Redesigning a Minibinder Against a DUF2384 Domain-Containing Protein

The target was a DUF2384 domain-containing protein from Cytophagales, and the sequence shown may be only one domain of it. The binder was a 94-residue minibinder. Both chains are numbered sequentially.

Target sequence: MATPSVRRGKVALPRGGFAHYEGSIRNKVALVYAAQAGVYIGTLFDAADLTGLHREQLAEMLSLSMKTLLRYQQENRRLGPASSEWLLKLIAIFRQGEIVFGSVDSFRAWLQKPAFGLGNQRPFDLLPTVSGMDLIADELSRIEYGTLA

Starting binder sequence: SASMLVDEDENGIISAQILKEDDELIEITADLDSEGGEAAFKAFKQVVVDILKEVAESEPIKIYVDADDDSEYVKETVSYAAEQLGVPLIYEND

Predicted complex (target, then binder):
């Protein structure tokens, strides 16, 4: 008699926090090469864990359907260069934000409120594009090094 | 929410993947090409629904359907699960 098989397990495992990505995000050249090679979909799950943002929000910003997400997980496929770059830059921005604000939670809260140095836009609304993330990174640098924003 | 996608591969293996909010992945599979394939399919549908009802105790269920999928087993599985859970089917294309 044929019986269905059931398997259960966590998709993302803790892997040392931001340090796991140090080699990929330490500078622009490393990030470009990592993005060109492509990250696995597990990086999206890691990003959600590291940032405290919901996985569904990240998938939406990347324009990934749930079908594609589950398929890539099953096949252990690498994402394309643009999606990989976006994820790696998101992780890098949160690492920088953690340093500047003292915690990921404080940085995430800052993202939700209009920022004077960003034309009174919510920094959160700039996340969907790499160019928007670059604006956030510039603002974090100004805050960190004493330039009032 | 927990999201489910059902697929049948070229070898007659049907699978249901349920991704929970805490990133637990539950995969249910059955071989439909064996001599007992109809009995295997009936059991598969029941296991899928039983697990979805278990998951539904803690979070809402979303059932995704690949609009390009023409497998009758897949169609029947998602329709049955949607009926038993009282949730609509969500159609997506990439």
């Amino acid at each position: 008699m044929a019986t269905p098989s059931v398997r259960r397990g966590k998709v993302a495992l803790p892997r040392g926090g931001f340090a796991h990505y140090e080699g990929s995000i330490r500078n622009k050249v490393a990030l470009v090469y990592a993005a060109q090679a492509g990250v696995y979909i597990g990086t999206l799950f890691d990003a959600a864990d590291l940032t405290g943002l919901h996985r569904e929000q990240l998938a939406e910003m990347l324009s990934l359907s749930m079908k594609t997400l589950l398929r890539y997980q099953q096949e252990n496929r690498r994402l394309g260069p643009a999606s990989s770059e976006w994820l790696l830059k998101l992780i890098a921005i949160f690492r920088q934000g953690e340093i500047v604000f003292g915690s990921v939670d404080s940085f995430r809260a800052w993202l939700q409120k209009p920022a004077f140095g960003l034309g009174n836009q919510r920094p959160f609304d700039l996340l969907p594009t790499v160019s928007g993330m670059d604006l956030i990174a510039d603002e974090l640098s100004r805050i960190e090094y004493g330039t009032l924003a | 929410s927990a999201s489910m996608l059902v697929d049948e591969d070229e070898n007659g293996i049907i699978s249901a993947q349920i991704l929970k909010e805490d990133d637990e992945l539950i995969e249910i599979t059955a071989d439909l090409d064996s001599e007992g394939g109809e009995a295997a399919f009936k059991a598969f549908k029941q296991v899928v629904v039983d697990i979805l009802k278990e998951v539904a105790e803690s979070e809402p269920i979303k059932i995704y359907v690949d609009a390009d999928d023409d497998s009758e087993y897949v169609k029947e599985t998602v329709s049955y699960a949607a009926e038993q859970l009282g949730v609509p089917l969500i159609y997506e294309n990439d």

Structures and binding effects alike were computed, by modelling each interface and scoring it, and none was measured; whether any of these designs binds is unknown.

The target site had three parts. A loop and strand near the start of the chain, A2 to V11, offered an exposed strand edge. Helices supplied a greasy patch of F45, M66 and L70. Around these lay many positive charges: R7, R8, K10, R55, K67 and R71.

The starting binder laid its strand 3 along the target strand, with D23, L25, E27 and T29 pairing backbone to backbone with target V11, G9, R7 and S5. Binder L19 sat against target F45, R55 and L70. Helix 1 covered target P4 and V6, and acidic binder residues faced the positive charges. Each step below was tried on the best design so far, called the template.

Step 1 was A40L, on helix 1. Predicted binding was unchanged, and the template stayed as it was. A40 had made only slight contact with target A2 and P4, whereas L40 lay against A2, T3 and P4. Binder E92 lost its contact with target S65, which may have offset the added greasy surface.

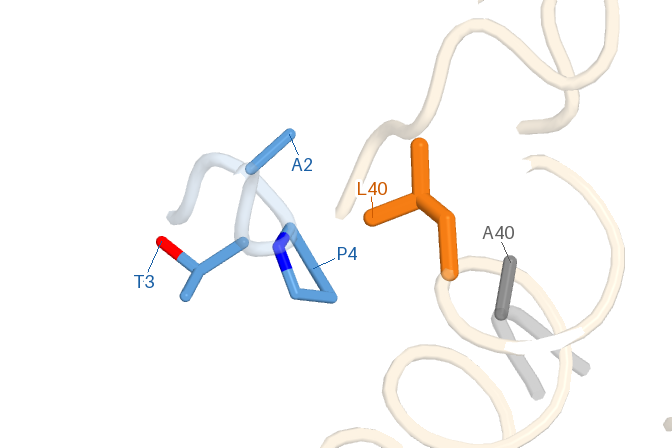
A40L, with the old side chain in gray, the new one in orange and target residues A2, T3 and P4 in blue. Only one of the repeated predictions is pictured each time, with dashes for its possible hydrogen bonds; a bond that most other predictions lack is treated as absent in the text.

Step 2 was E24T+V47M, on strand 3 and helix 1. The pair left predicted binding level with the template, which was kept. E24 had only brushed target R8, G9 and K10, and T24 did little more. M47 kept V47's contact with target P4 and added V6, as a longer side chain plausibly could. Extra contacts alone did not bring a predicted gain.

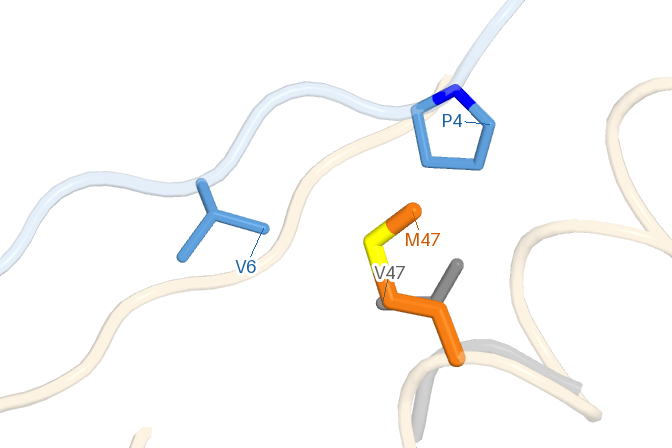
V47M beside target residues P4 and V6.

Step 3 was A40L+E92R, on helix 1 and strand 5. Predicted binding was reduced, so the template stood. E92 had touched target S65 and hydrogen-bonded to the backbone of M66; the new side chains could not be placed reliably. Since A40L alone had changed nothing, suspicion falls on E92R, perhaps because it put a positive charge near target K67.

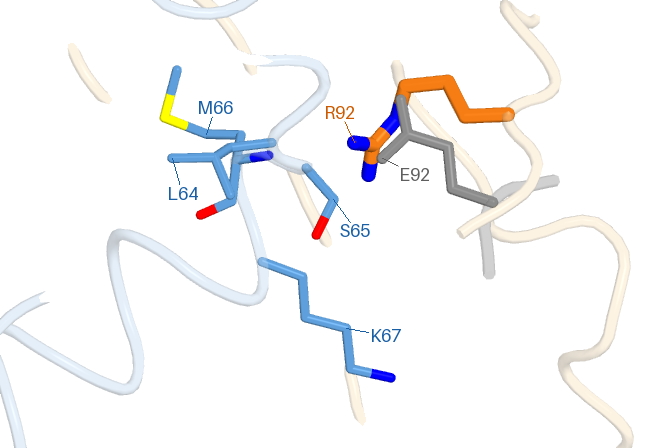
E92R beside target residues L64, S65, M66 and K67.

Step 4 was S1K+E24D+D66V, in the first loop and on strands 3 and 4. It brought a large predicted loss and was not carried forward. S1 had hydrogen-bonded to target E56, and D66 had formed a salt bridge with target K67. Uncharged V66 could not answer K67, a likely part of the loss, but the three replacements were never separated.

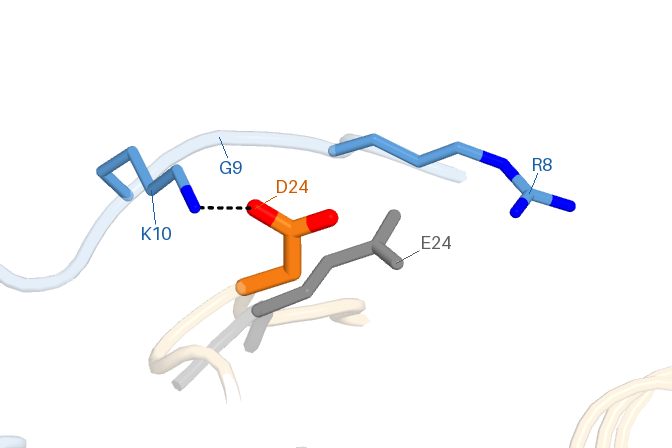
E24D beside target residues R8, G9 and K10.

Step 5 was D7S+V55I+D68E, on strand 1, helix 1 and a loop. Predicted binding was unchanged and the template remained. D7 had a salt bridge with target R71; S7 instead hydrogen-bonded to target Q74. One polar contact seems to have stood in for another. Positions 55 and 68 had no lasting contact with the target before or after.

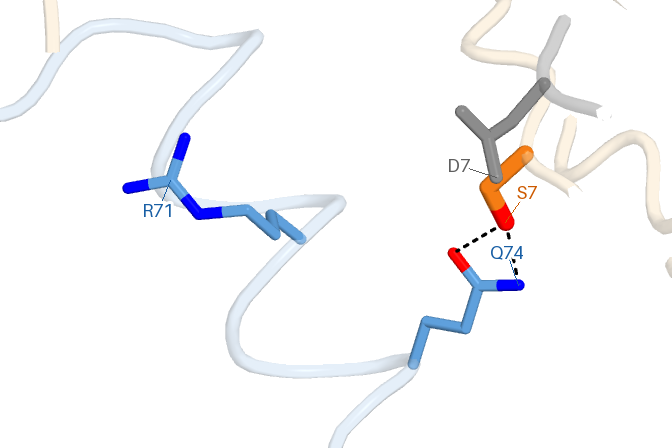
D7S beside target residues R71 and Q74.

Step 6 was E27S, on strand 3. This single replacement made no difference to predicted binding, and the template was retained. S27 kept the backbone pairing with target R7 but gave up E27's salt bridge to it. Elsewhere, S15 gained a hydrogen bond to target Q74, while E92 lost its contacts with S65 and M66. The charge at position 27 was apparently dispensable.

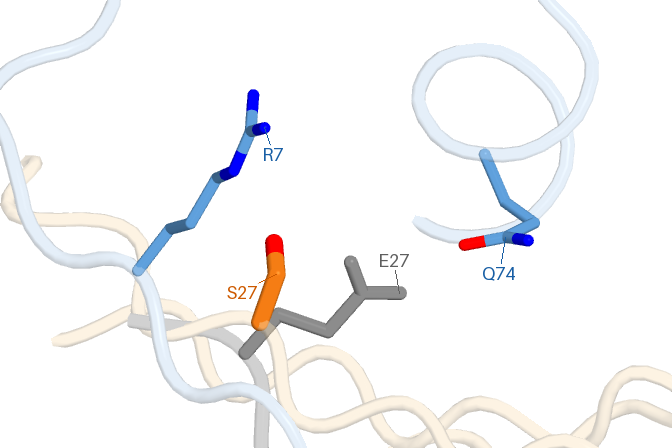
E27S beside target residues R7 and Q74.

Step 7 was D22W+T29L, in a loop and on strand 3. Predicted binding was greatly reduced, and the template did not change. D22 had a salt bridge with target K10, and T29 paired through its backbone with target S5. Tryptophan is bulky and carries no charge to meet K10, which may explain some of the loss; the share due to T29L is unknown.

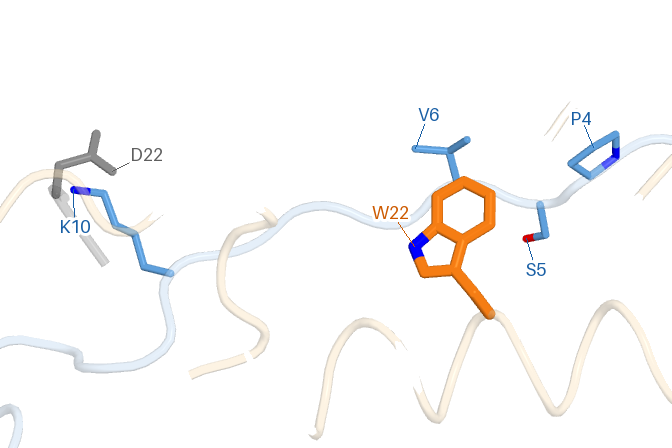
D22W, laid onto the earlier design's pose, with target residues P4, S5, V6 and K10.

Step 8 was L19V+E27A, on strands 2 and 3. The result was a predicted loss, and the template was kept. L19 had filled the space beside target F45, R55 and L70, and E27 had paired with R7 through both backbone and charge. Valine is smaller than leucine and probably covered that greasy patch less well, though E27A may have contributed.

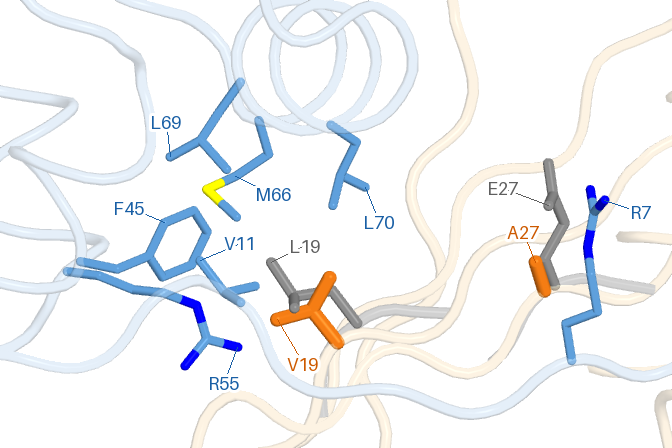
L19V and E27A beside target residues R7, V11, F45, R55, M66, L69 and L70.

Step 9 was Q17V+L19Y+E21Y+I26Y, on strands 2 and 3 and the loop between them. Predicted binding fell far below the template, which stayed in place. Q17 had hydrogen-bonded to target Q74, L19 had covered F45 and L70, and I26 had lain against R8. Tyrosine is larger than leucine and has a polar hydroxyl, so it may have suited L19's place poorly, but four replacements came at once.

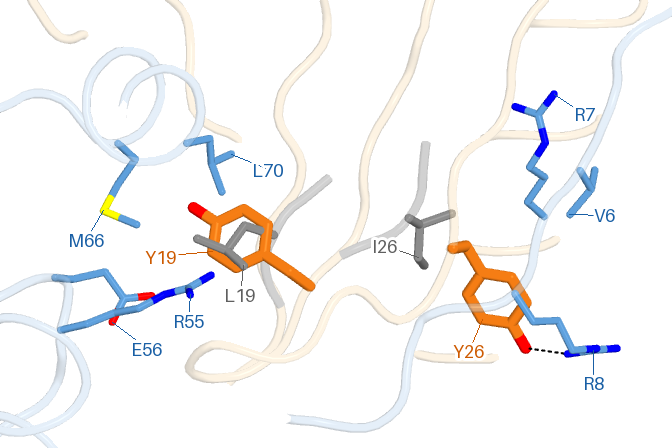
L19Y and I26Y beside target residues V6, R7, R8, R55, E56, M66 and L70.

Step 10 was D7T+E21A+D66E, on strand 1, a loop and strand 4. Predicted binding held steady, and the template was not replaced. T7 exchanged D7's salt bridge with target R71 for a hydrogen bond to Q74. E66 still touched target K67, but its salt bridge now went to R71. Keeping an acid at position 66 probably preserved its role among these positive charges.

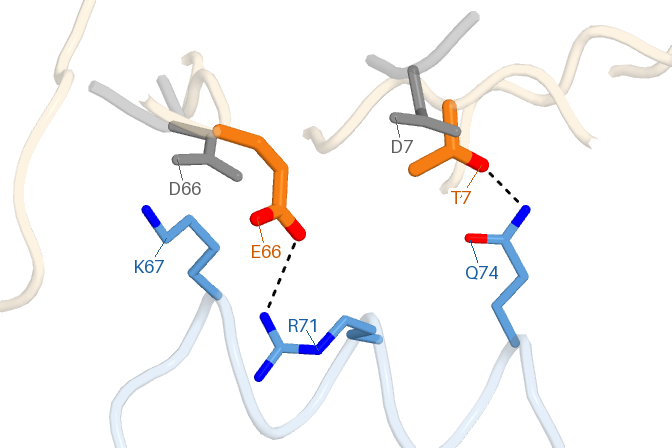
D66E and D7T beside target residues K67, R71 and Q74.

Step 11 was E24K+A43G, on strand 3 and helix 1. Predicted binding was reduced, leaving the template unchanged. E24 had made light contact with target R8, G9 and K10, and A43 had rested on P4. A lysine at position 24 would bring positive charge towards R8 and K10, a plausible source of repulsion, but the loss of A43's methyl group cannot be ruled out.

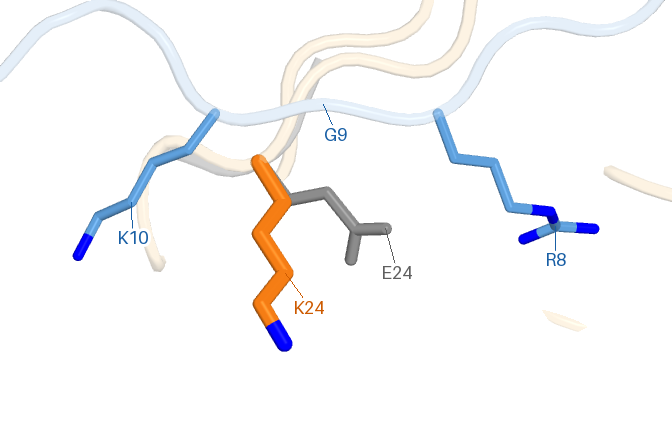
E24K beside target residues R8, G9 and K10.

Step 12 was L25D+A40K, on strand 3 and helix 1. The pair gave a predicted loss and was not carried forward. L25 had paired with target G9 through its backbone while its side chain covered V11. A charged aspartate is a poor partner for greasy V11, which may account for part of the result.

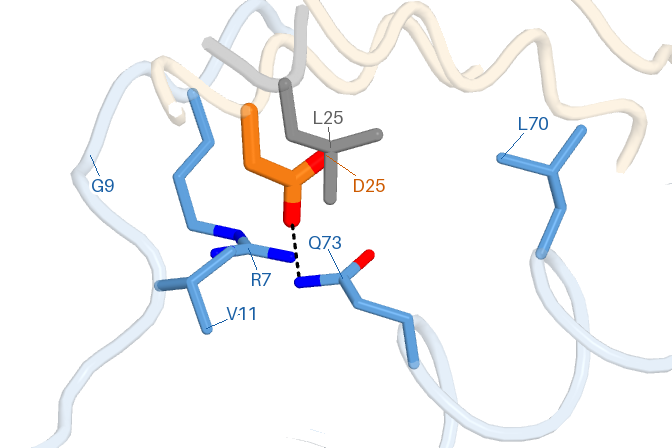
L25D beside target residues R7, G9, V11, L70 and Q73.

Step 13 was L19D+D23F+F44Y, on strands 2 and 3 and helix 1. The predicted loss was large, and the template stood. L19 had covered target F45 and L70, D23 had a salt bridge with R55, and F44 had only grazed P4. Placing a charge at position 19, against greasy residues, was probably unfavorable, but the blame cannot be divided.

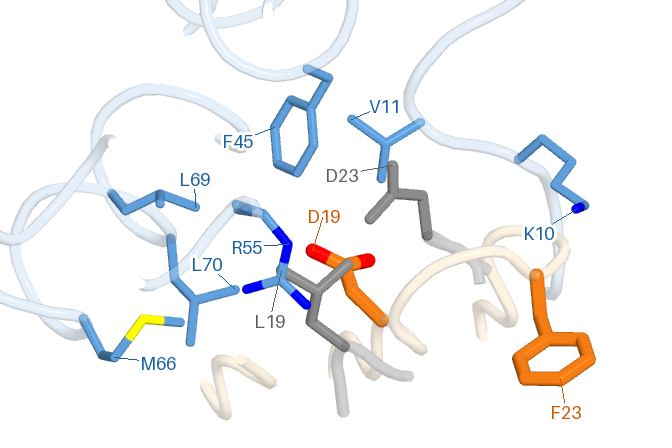
L19D and D23F, laid onto the earlier design's pose, with target residues K10, V11, F45, R55, M66, L69 and L70.

Step 14 was S3N+K20T+L25F, on strands 1, 2 and 3. Predicted binding improved, and this design became the template. N3 settled against target M66, which S3 had scarcely reached. T20 kept the backbone hydrogen bond to target R55. F25 kept its backbone pairing with G9 but moved its side-chain contact from V11 to L70, where a large aromatic ring may suit the greasy surface. The three replacements share the credit.

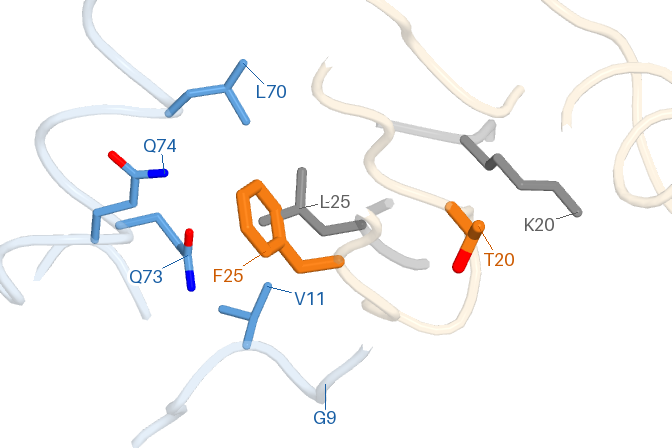
L25F and K20T beside target residues G9, V11, L70, Q73 and Q74.

Step 15 was E92Q, on strand 5. Predicted binding improved again with this one replacement, which was carried forward. Q92 kept the contact with target S65 and the hydrogen bond to the backbone of M66, though it touched M66 less otherwise. The contacts do not explain the gain.

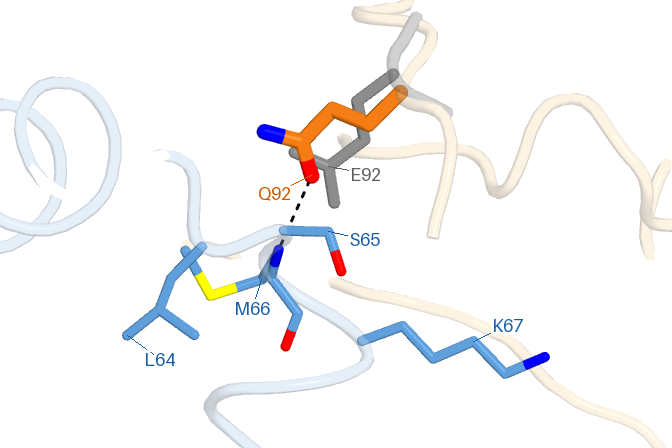
E92Q beside target residues L64, S65, M66 and K67.

Step 16 was L5V+D94N, on strand 1 and in the final loop. There was a predicted gain, and the pair entered the template. L5 had touched only target K67, while V5 reached M66, K67 and L70. N94 kept a hydrogen bond to S65 but lost D94's hydrogen bond to T68 and salt bridge with R71. Binder D7 gained a salt bridge with K67. V5's wider greasy contact may have helped, but the two replacements were not tested apart.

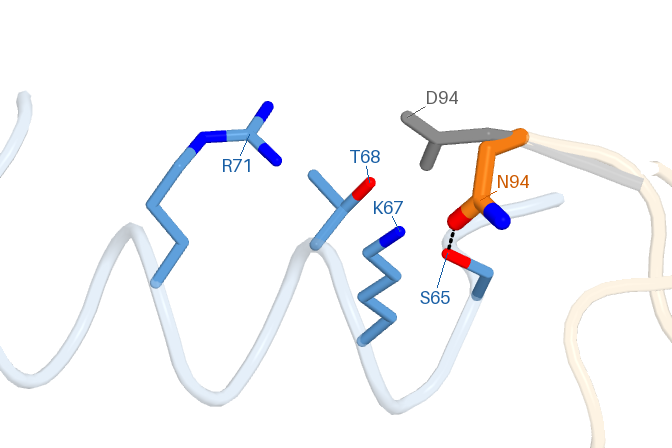
D94N beside target residues S65, K67, T68 and R71.

Step 17 was V5A+Q17L+D23N+E27S, on strands 1, 2 and 3. Predicted binding improved, and all four replacements were kept. A5 touched only target K67, while L17 lay against L70 and Q74. S27 kept its pairing with R7 and hydrogen-bonded to Q74. N23 kept the backbone pairing with V11 but lost D23's salt bridges with R15 and R55. It also removed a negative charge close to target D49, which may have eased repulsion. No single replacement can claim the gain.

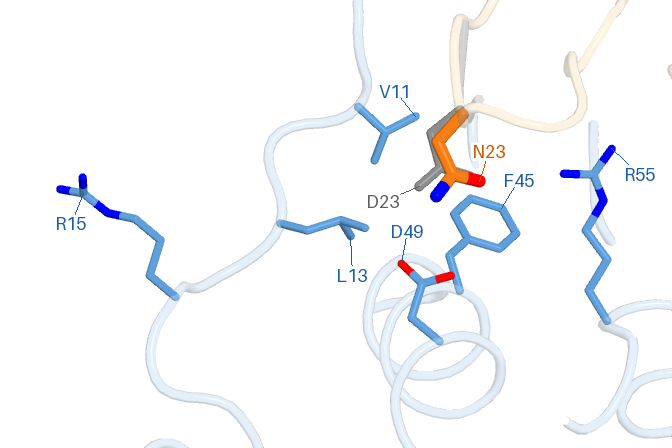
D23N beside target residues V11, L13, R15, F45, D49 and R55.

The design from step 17 was the best overall, with predicted binding far better than the start.

Final binder sequence: SANMAVDEDENGIISALILTEDNEFISITADLDSEGGEAAFKAFKQVVVDILKEVAESEPIKIYVDADDDSEYVKETVSYAAEQLGVPLIYQNN

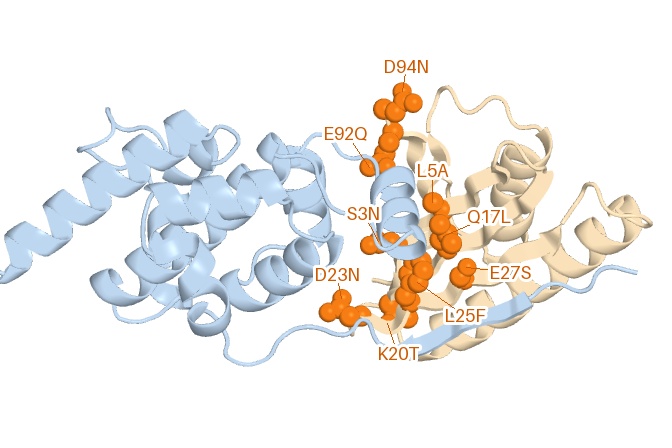
The whole final complex, with the target in pale blue, the binder in pale orange and the side chains that differ from the start as orange spheres.

The predictions favor a binder whose strand 3 pairs with the target strand from S5 to V11. Binder positions 23, 25, 27 and 29 carry that pairing through their backbones, so their side chains have some freedom. Serine at 27 was neutral alone, and asparagine at 23 and phenylalanine at 25 appeared in improved designs. Aspartate at 25 and phenylalanine at 23 appeared only in groups that lost.

The greasy patch around target F45 and L70 favors leucine at binder position 19: valine, tyrosine and aspartate all came with losses, though never alone. Leucine at 17 and phenylalanine at 25 also meet L70 in the final model. On helix 1, A43, V47 and I51 cover P4 and V6, but enlarging positions 40 or 47 brought no predicted gain.

Near the target's positive charges, the predictions favor acids at 22 and 66, which face K10 and K67. Position 7 tolerated serine or threonine within neutral groups. At 92, neutral glutamine was the clearest single improvement, while arginine probably hurt. What to avoid is added positive charge near R8, K10 or K67, and charge or poorly fitting bulk against the greasy patch. More negative charge is not always better, since several acids were replaced along the way to the final design. Most of these lessons come from combined replacements and deserve testing one at a time.